Target, a bacterial peptide-aspartate beta-dioxygenase: MQDNLDEDIIFIKQAMSKVPDYSRVTEFISGPGIHKLKLRFDIKKLRNDLKILQSKNKSQNKQNENGFGVYPLTQRPGQKEWTENDLSGRYWIRGDKRYKEEPREKLIEEKQFSEFNPKLKGTYFEKVYTELIKRFPIGRMRILSKGIYNCNSWHRDPEPRIHIPIKTNPGSLFIVNHHLTHLPADGSVYFTDTRGYHTAINGGESTRIHIVAALAYEQIKN

Starting design, a 64-residue minibinder: ESYDPSEYELLYSSEKIVIDKSGPKLKYVRIYEKTNEDGTRDYFVDIFKTLKDNSYKRQIQVVK

The two are predicted to dock like this:
């Protein structure tokens, strides 16, 4: 019996074959803004382990009054925890103050985040990571939460992202490449081409929580 | 760059008023959609919330 996930591998390879334009903003990129992968995970196991993680980190959940939270799932080999350097994008370092960015002396590469967070060993998140890296080039992977009545700025990222919704609500919407959609938390896995302009909106009454994994380029060309 | 609000149709709206010790707190999200001549869709996003100190935060974005 052949693994029906060959279609996902082919799709991701084709999507990643496009050369990103890092030097300037490009207009609308034709192609799959959001694509549901064949790969699925057990939503009950995701939610159970999320609940355990949240109970262990209750004091840390108060840190983001803008309703945005990050829990890292991958790290550089041997790294104890993410630093401010690891939270920022490829080209710029952003401190805890969102209004100041400085250019990086050395670019951050997604492929450097090749180790699963050892604090989460044995969790279902490790199983998710293991299944993802069998199929796709994964860089920074994190659990992201977005508070109620909030949205990200309209922006582009250098890499596309995989989204796995864990908790959501009907007002939680994603806009990319002229498409608006809701991503249900039913164990589905979504490719989102965040190299195009996009935003994520939470217009509902509960926090939206997704696993978000950056797809890593083998080599990024200038 | 400007936009014409009359070209947009309301797609999603959610609104809530919560009363706490410092008074009423309004929250809303409104998302509007415009269908372009080539069949693509553009969006206008308007999100508002009253903060704890009775100031407010409003986020308005035209998404193309």
């Amino acid at each position: 019996m052949q693994d029906n996930l060959d279609e996902d591998i082919i799709f991701i390879k084709q999507a990643m074959s496009k050369v990103p334009d890092y030097s300037r903003v490009t207009e609308f990129i034709s192609g799959p803004g959001i694509h549901k992968l064949k790969l699925r995970f057990d939503i009950k196991k995701l939610r159970n382990d999320l609940k355990i993680l949240q109970s262990k980190n209750k004091s840390q959940n108060k840190q983001n009054e803008n309703g945005f939270g990050v829990y890292p799932l991958t790290q550089r080999p041997g790294q104890k925890e993410w630093t401010e350097n690891d939270l920022s994008g490829r080209y710029w370092i952003r401190g805890d103050k969102r209004y100041k960015e400085e250019p990086r002396e050395k670019l951050i590469e997604e492929k450097q985040f090749s180790e699963f967070n050892p604090k989460l060993k044995g969790t279902y998140f490790e199983k998710v990571y293991t299944e993802l890296i069998k199929r796709f080039p994964i860089g920074r992977m994190r659990i992201l939460s977005k508070g109620i009545y909030n949205c990200n700025s309209w922006h582009r990222d250098p890499e596309p992202r995989i989204h796995i919704p864990i908790k959501t609500n009907p007002g939680s919407l994603f806009i990319v490449n002229h498409h608006l959609t809701h991503l249900p938390a039913d164990g589905s896995v979504y490719f989102t081409d965040t190299r195009g302009y996009h935003t994520a909106i939470n217009g509902g009454e509960s926090t939206r929580i997704h696993i978000v994994a950056a797809l890593a380029y083998e080599q990024i060309k200038n | 760059e400007s936009y014409d609000p009359s070209e947009y149709e309301l797609l999603y709206s959610s609104e809530k008023i919560v009363i706490d010790k410092s008074g009423p707190k309004l929250k809303y999200v409104r998302i509007y959609e415009k269908t372009n001549e080539d069949g693509t869709r553009d969006y206008f996003v308007d999100i508002f919330k009253t903060l704890k100190d009775n100031s407010y935060k409003r986020q308005i974005q035209v998404v193309k």

The site combined strands and loops of the target. It offered aromatic side chains at Tyr149 and Trp154, a hydrophobic patch of Leu173, Ile175, Leu180 and Ile201, an acidic Glu205, and backbone groups available for hydrogen bonds. The binder met this surface with four strands.

All structures and binding effects described here were computed, and none has been tested by experiment. Each mutant was made from the incumbent, the best design up to that point, and compared with it.

## Mutant 1: I31V, Y43N, I47L, K64R

Binder Ile31, on strand 2, lay against target Leu180 and Ile201. On strand 3, Tyr43 covered target Ile175, His178, His179 and Leu180, hydrogen bonding to the Leu180 backbone, while Ile47 met target Tyr149, Asn150 and Cys151. The terminal Lys64 grazed target Trp154 and His178.

With these four substitutions, predicted binding weakened sharply. No reliable pose emerged. Losing the broad Tyr43 ring was a plausible cause, but its effect was not isolated.

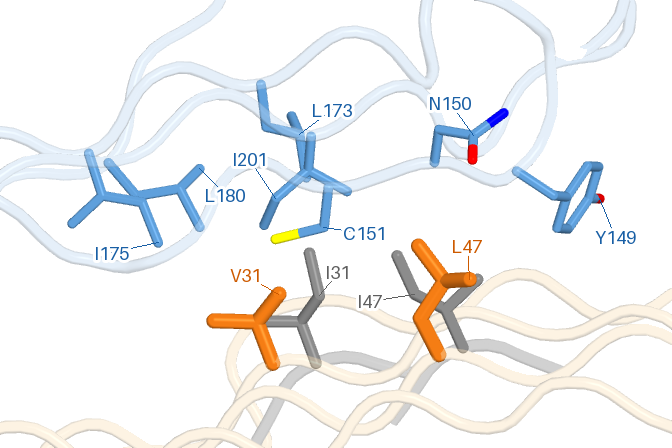
I47L and I31V near target Tyr149, Cys151, Leu180 and Ile201, with old side chains gray, new ones orange and target residues blue. Here and below, any dashes link polar atoms that lie close in one sampled model; the description keeps to bonds found in a majority of the models.

## Mutant 2: D42P

Binder Asp42, on strand 3, only brushed target His178. The D42P mutant's predicted affinity was lower than the incumbent's, and its placement was uncertain. Proline lacks a backbone NH and fits strands poorly, so it may have disturbed its binder neighbors Arg41 and Tyr43, which both engaged the target.

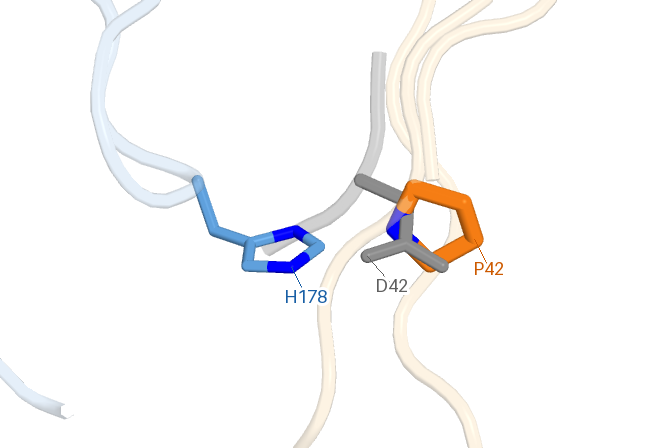
D42P beside target His178.

## Mutant 3: K64Y

Binder Lys64 sat at the fringe of target Trp154 and His178. The K64Y mutant's computed affinity was about maintained. The tyrosine settled against His178, while binder Gln59 lost its packing with target Cys151. The exchange apparently brought no net benefit, and the starting design stayed.

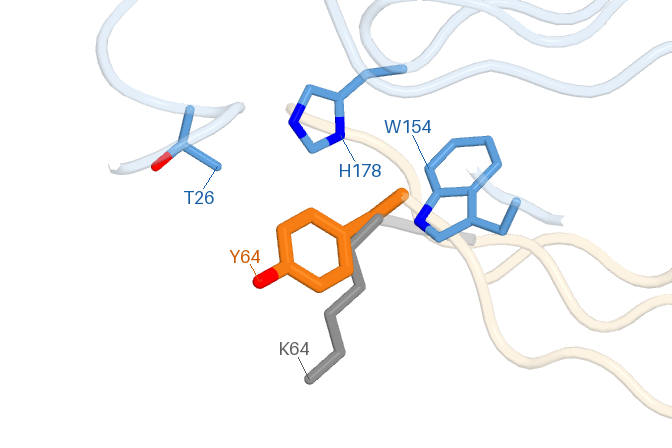
K64Y near target Trp154 and His178.

## Mutant 4: Y12H, S14F, Q59F, V62I

On binder strand 1, Tyr12 rested on target Gly171 and Leu173 and hydrogen bonded to the Gly203 backbone, while Ser14 bonded to target Tyr149. On strand 4, Gln59 touched target Cys151 and bonded to its backbone, and Val62 skimmed target Trp154.

Introducing all four substitutions gave a steep decline in predicted binding, with no dependable pose. Replacing two hydrogen-bonding side chains with bulky phenylalanines may have contributed, although no single change could be blamed.

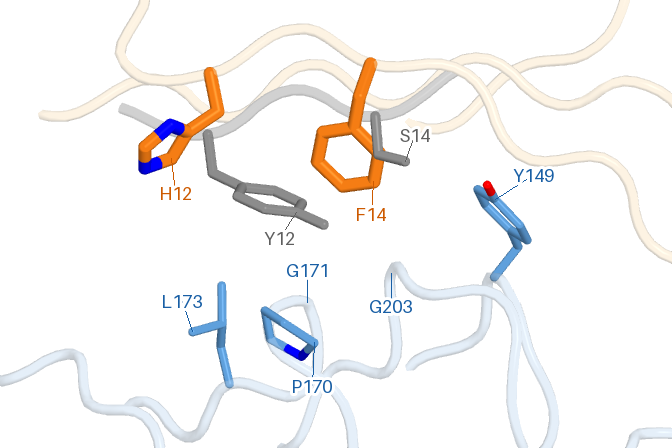
Y12H and S14F, laid onto the earlier design's pose, near target Tyr149, Gly171, Leu173 and Gly203.

## Mutant 5: K27R

Binder Lys27, on strand 2, leaned on target Tyr149. With K27R, predicted binding improved, and this mutant became the incumbent. Arginine kept that contact, reached target Ile148 and formed a salt bridge with Glu205. Elsewhere, binder Lys49 met target Tyr149, and binder Val63 met target Thr199. Arginine's length and flat guanidinium group probably let it combine wider packing with charge pairing.

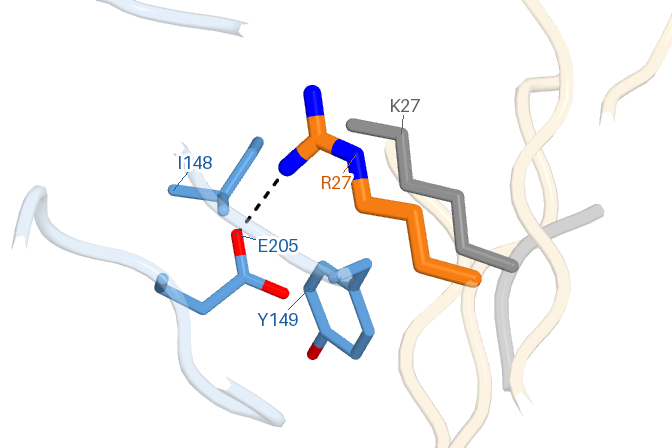
K27R with target Ile148, Tyr149 and Glu205.

## Mutant 6: V63I

Binder Val63, on strand 4, touched target Trp154, Ile175 and Thr199. The V63I mutant's modeled affinity was higher than the incumbent's, so the substitution was carried forward. Isoleucine lay against target Trp154 and His178, while binder Thr40 and Asp42 lost their contacts with that histidine. The extra carbon may have improved the fit while preserving the beta branching that suits a strand.

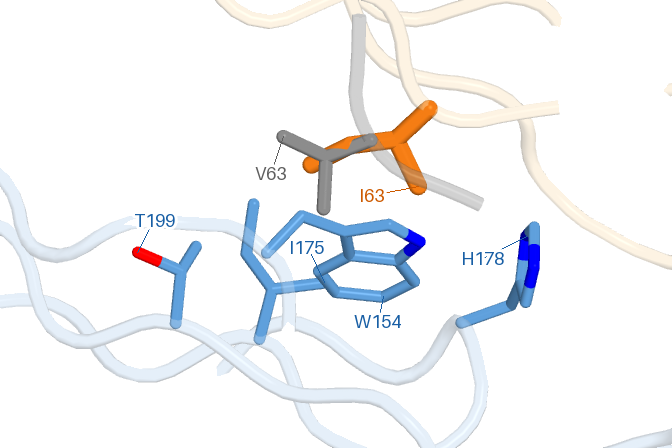
V63I among target Trp154, Ile175, His178 and Thr199.

## Mutant 7: I47V

Binder Ile47 spanned target Tyr149, Asn150 and Cys151. The I47V mutant's predicted affinity was essentially maintained, and the incumbent stood. Valine kept the first two contacts. Binder Val29 lost touch with target Tyr149, and binder Tyr43 gained a hydrogen bond to the target His178 backbone. Isoleucine's additional carbon seemed dispensable here.

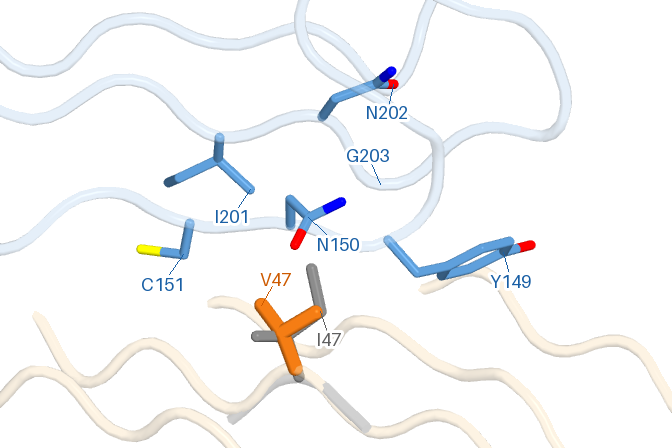
I47V near target Tyr149, Asn150, Cys151 and Ile201.

## Mutant 8: R27W

Binder Arg27 covered target Ile148 and Tyr149 and paired with Glu205. Introducing R27W gave no appreciable shift in predicted binding, so arginine stayed. Tryptophan preserved both packing contacts, and binder Lys16 took over the salt bridge. Binder Ser14 and Lys16 also settled against target Tyr149, while binder Lys49 lost a hydrogen bond to the target Ile148 backbone. Reaching Ile148, which the original lysine had not done, may have been the shared advantage of arginine and tryptophan.

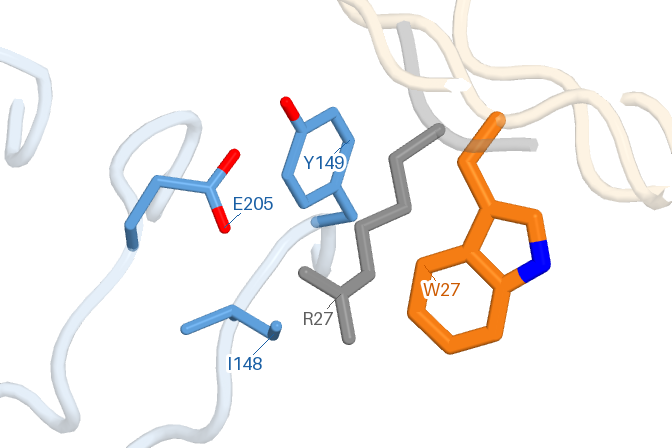
R27W with target Ile148, Tyr149 and Glu205.

## Mutant 9: Y12Q

Binder Tyr12 touched target Gly171 and hydrogen bonded to the Gly203 backbone. With Y12Q, predicted binding held roughly steady, and tyrosine was retained. Glutamine scarcely reached target Pro170, Gly171 and Leu173. Binder Leu11, Ser14 and Ile31 also lost contacts, while Gln59 gained a hydrogen bond to target Asn150. The contacts did not readily explain why these losses were tolerated.

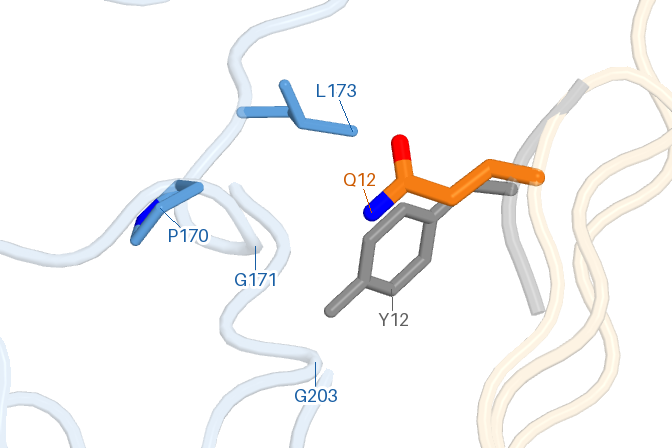
Y12Q near target Pro170, Gly171, Leu173 and Gly203.

## Mutant 10: V29A

Binder Val29, on strand 2, faced target Tyr149 and Gly203. The V29A mutant's computed affinity was higher than the incumbent's, and it took over. Alanine kept both contacts, and binder Gln59 gained a hydrogen bond to target Asn150. Since a methyl group sufficed to reach the target, valine may have crowded a tight spot.

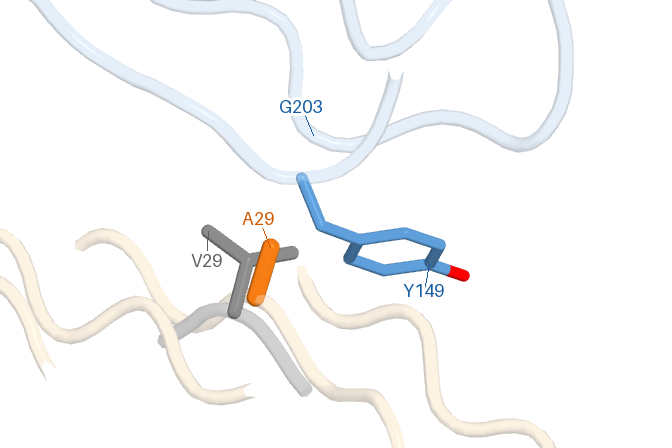
V29A beside target Tyr149 and Gly203.

## Mutant 11: I47V

With Ala29 now in place, binder Ile47 still lay along target Tyr149, Asn150 and Cys151. The I47V mutant's predicted affinity was about maintained, leaving the incumbent unchanged. Valine preserved all these contacts, suggesting that either beta-branched side chain could serve.

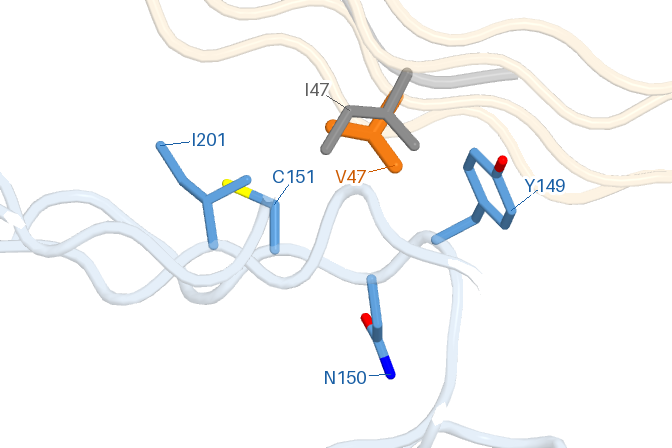
I47V with target Tyr149, Asn150, Cys151 and Ile201.

## Mutant 12: E1M, P24K, Y28F, I47V

Binder Glu1, at the terminus, and Pro24, on strand 2, had no lasting target contact. Binder Tyr28 grazed target Tyr149, and binder Ile47 covered target Tyr149 through Cys151.

Introducing the four substitutions gave no real shift in predicted binding, and none was kept. Met1 and Lys24 stayed off the target, Phe28 remained marginal, and Val47 lost target Cys151. Binder Ile31 gained target Leu173, while binder Lys49 lost a hydrogen bond to the target Tyr149 backbone. Most of the substitutions were probably too peripheral to matter.

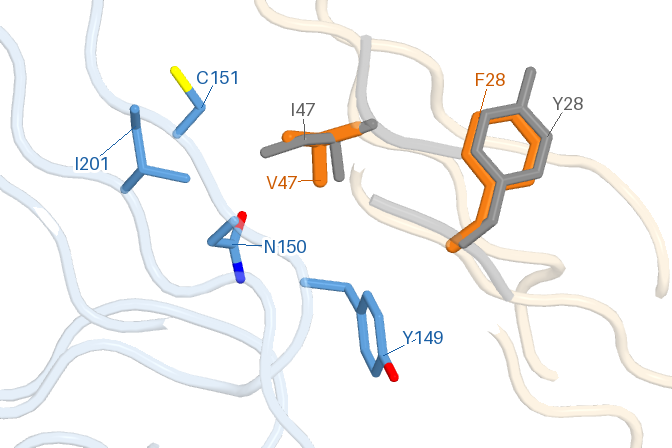
I47V and Y28F near target Tyr149, Asn150 and Cys151.

## Mutant 13: P5L, E7D, L11V, I47V

Binder loop residues Pro5 and Glu7 made no persistent target contact. Leu11, on strand 1, by now only brushed target Leu180, and binder Ile47 rested on target Tyr149 through Cys151.

With these substitutions, predicted binding improved, and all four were carried forward. The new residues had the same contacts as the old. Binder Ile63 gained target Ile175, while binder Lys49 lost its hydrogen bond to the target Tyr149 backbone. These small changes left the gain largely unexplained. I47V alone had been neutral, so the benefit presumably required one or more of its companions.

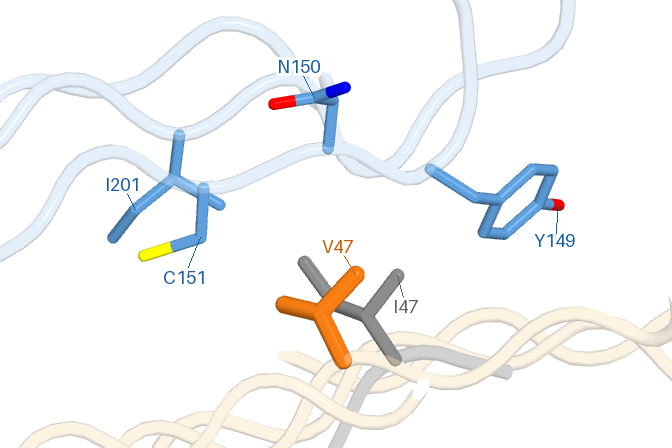
I47V beside target Tyr149, Asn150, Cys151 and Ile201.

## Mutant 14: K16Y

Binder Lys16, on strand 1, lay against target Glu205. The K16Y mutant's predicted affinity was far lower than the incumbent's. Tyrosine sat on target Gly171 and Leu173 instead, and the pose shifted. Binder Ala29, Val47 and Lys49 lost contacts with target Gly203, Asn150 and Ile148, respectively. Exchanging a positive charge near the glutamate for an aromatic ring probably favored a poorer overall placement.

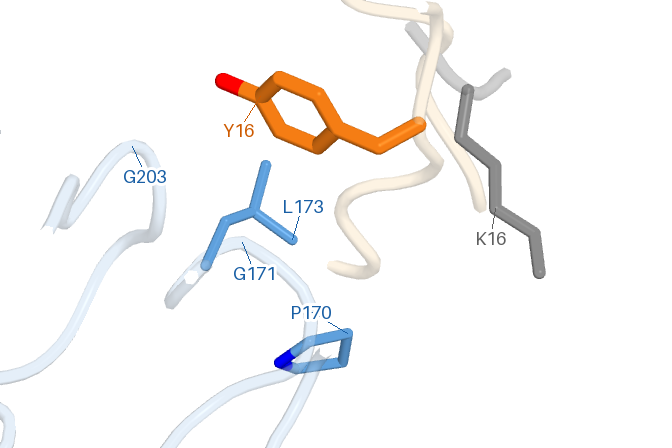
K16Y, with the old binder laid onto the new pose, near target Pro170, Gly171, Leu173 and Gly203.

## Mutant 15: S14Q

Binder Ser14 hydrogen bonded to target Tyr149. The S14Q mutant's modeled affinity was roughly maintained, and serine stayed. Glutamine rested against the same tyrosine, so packing may have compensated for the lost bond.

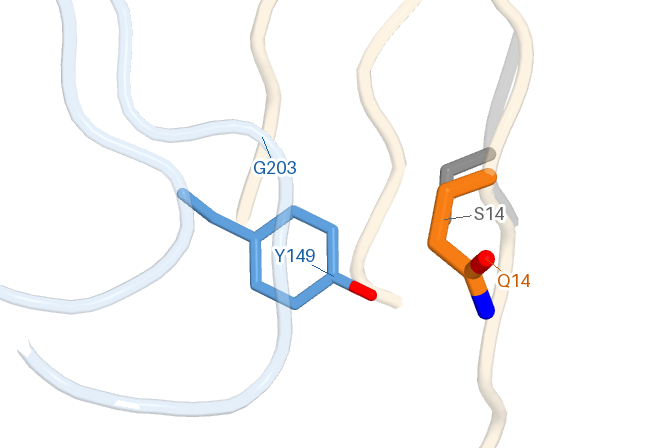
S14Q near target Tyr149 and Gly203.

## Mutant 16: Y28I

Binder Tyr28, on strand 2, made only glancing contact with target Tyr149. Introducing Y28I gave no notable shift in predicted binding, and the incumbent remained. Isoleucine was as marginal as phenylalanine had been, suggesting that this side chain contributed little to the interface.

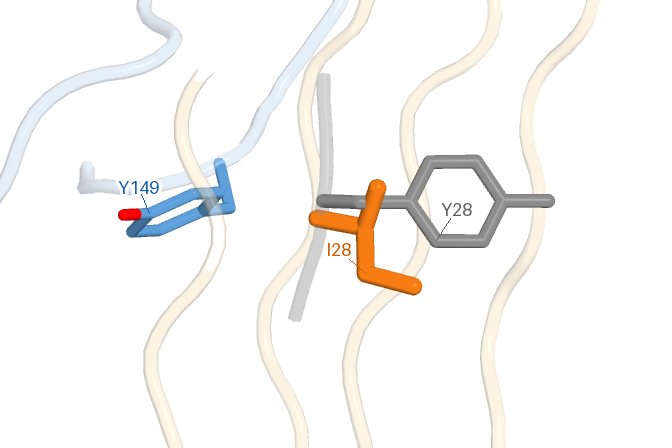
Y28I near target Tyr149.

## Mutant 17: I63L

Binder Ile63 nestled against target Trp154, Ile175 and His178. With I63L, predicted binding weakened, so isoleucine stayed. Leucine lost target Ile175, and binder Gln61 lost target Cys151. Isoleucine had earlier outperformed valine without touching Ile175, so that contact was probably not the whole explanation. The position may have preferred a side chain both longer than valine and, unlike leucine, beta-branched.

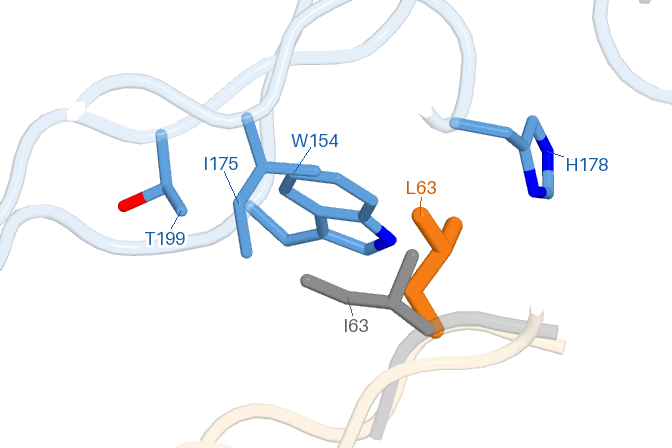
I63L among target Trp154, Ile175, His178 and Thr199.

## What the target favored

The best design was mutant 13, carrying P5L, E7D, L11V, K27R, V29A, I47V and V63I. It was predicted to bind far better than the start, with a confidently modeled interface.

Final design: ESYDLSDYELVYSSEKIVIDKSGPKLRYARIYEKTNEDGTRDYFVDVFKTLKDNSYKRQIQVIK

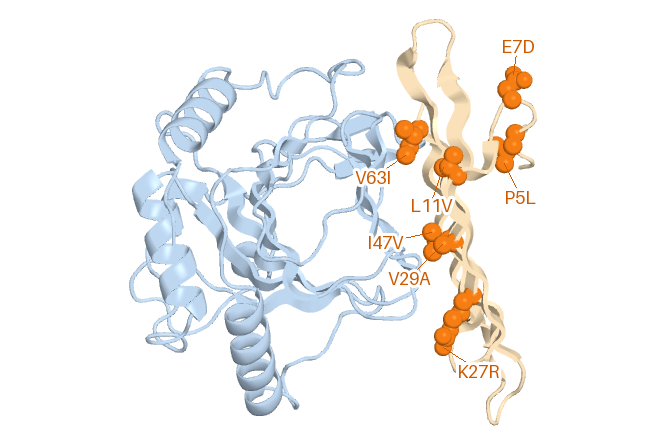
The final complex, with the target pale blue, the binder pale orange and side chains that differ from the start as orange spheres.

The predictions favored a long side chain at binder position 27, with arginine reaching target Ile148, Tyr149 and Glu205 and tryptophan doing about as well. They preferred a small alanine at 29, opposite target Tyr149 and Gly203, and isoleucine over valine or leucine at 63, against target Trp154 and His178.

Binder Ile31, Tyr43 and Val45 covered the target's hydrophobic patch, and either valine or isoleucine suited position 47. Binder Tyr12, Lys49, Gln59 and Gln61 hydrogen bonded to the target backbone, and the Arg41 backbone bonded to target His178, although most of these roles were not tested singly. Binder positions 12, 14, 28 and 64 tolerated the single substitutions tried.

The predictions argued against proline at binder position 42 and against trading Lys16 for tyrosine. They also disfavored the combinations that removed the Tyr43 ring or put phenylalanines at 14 and 59, though the blame within each remained unresolved.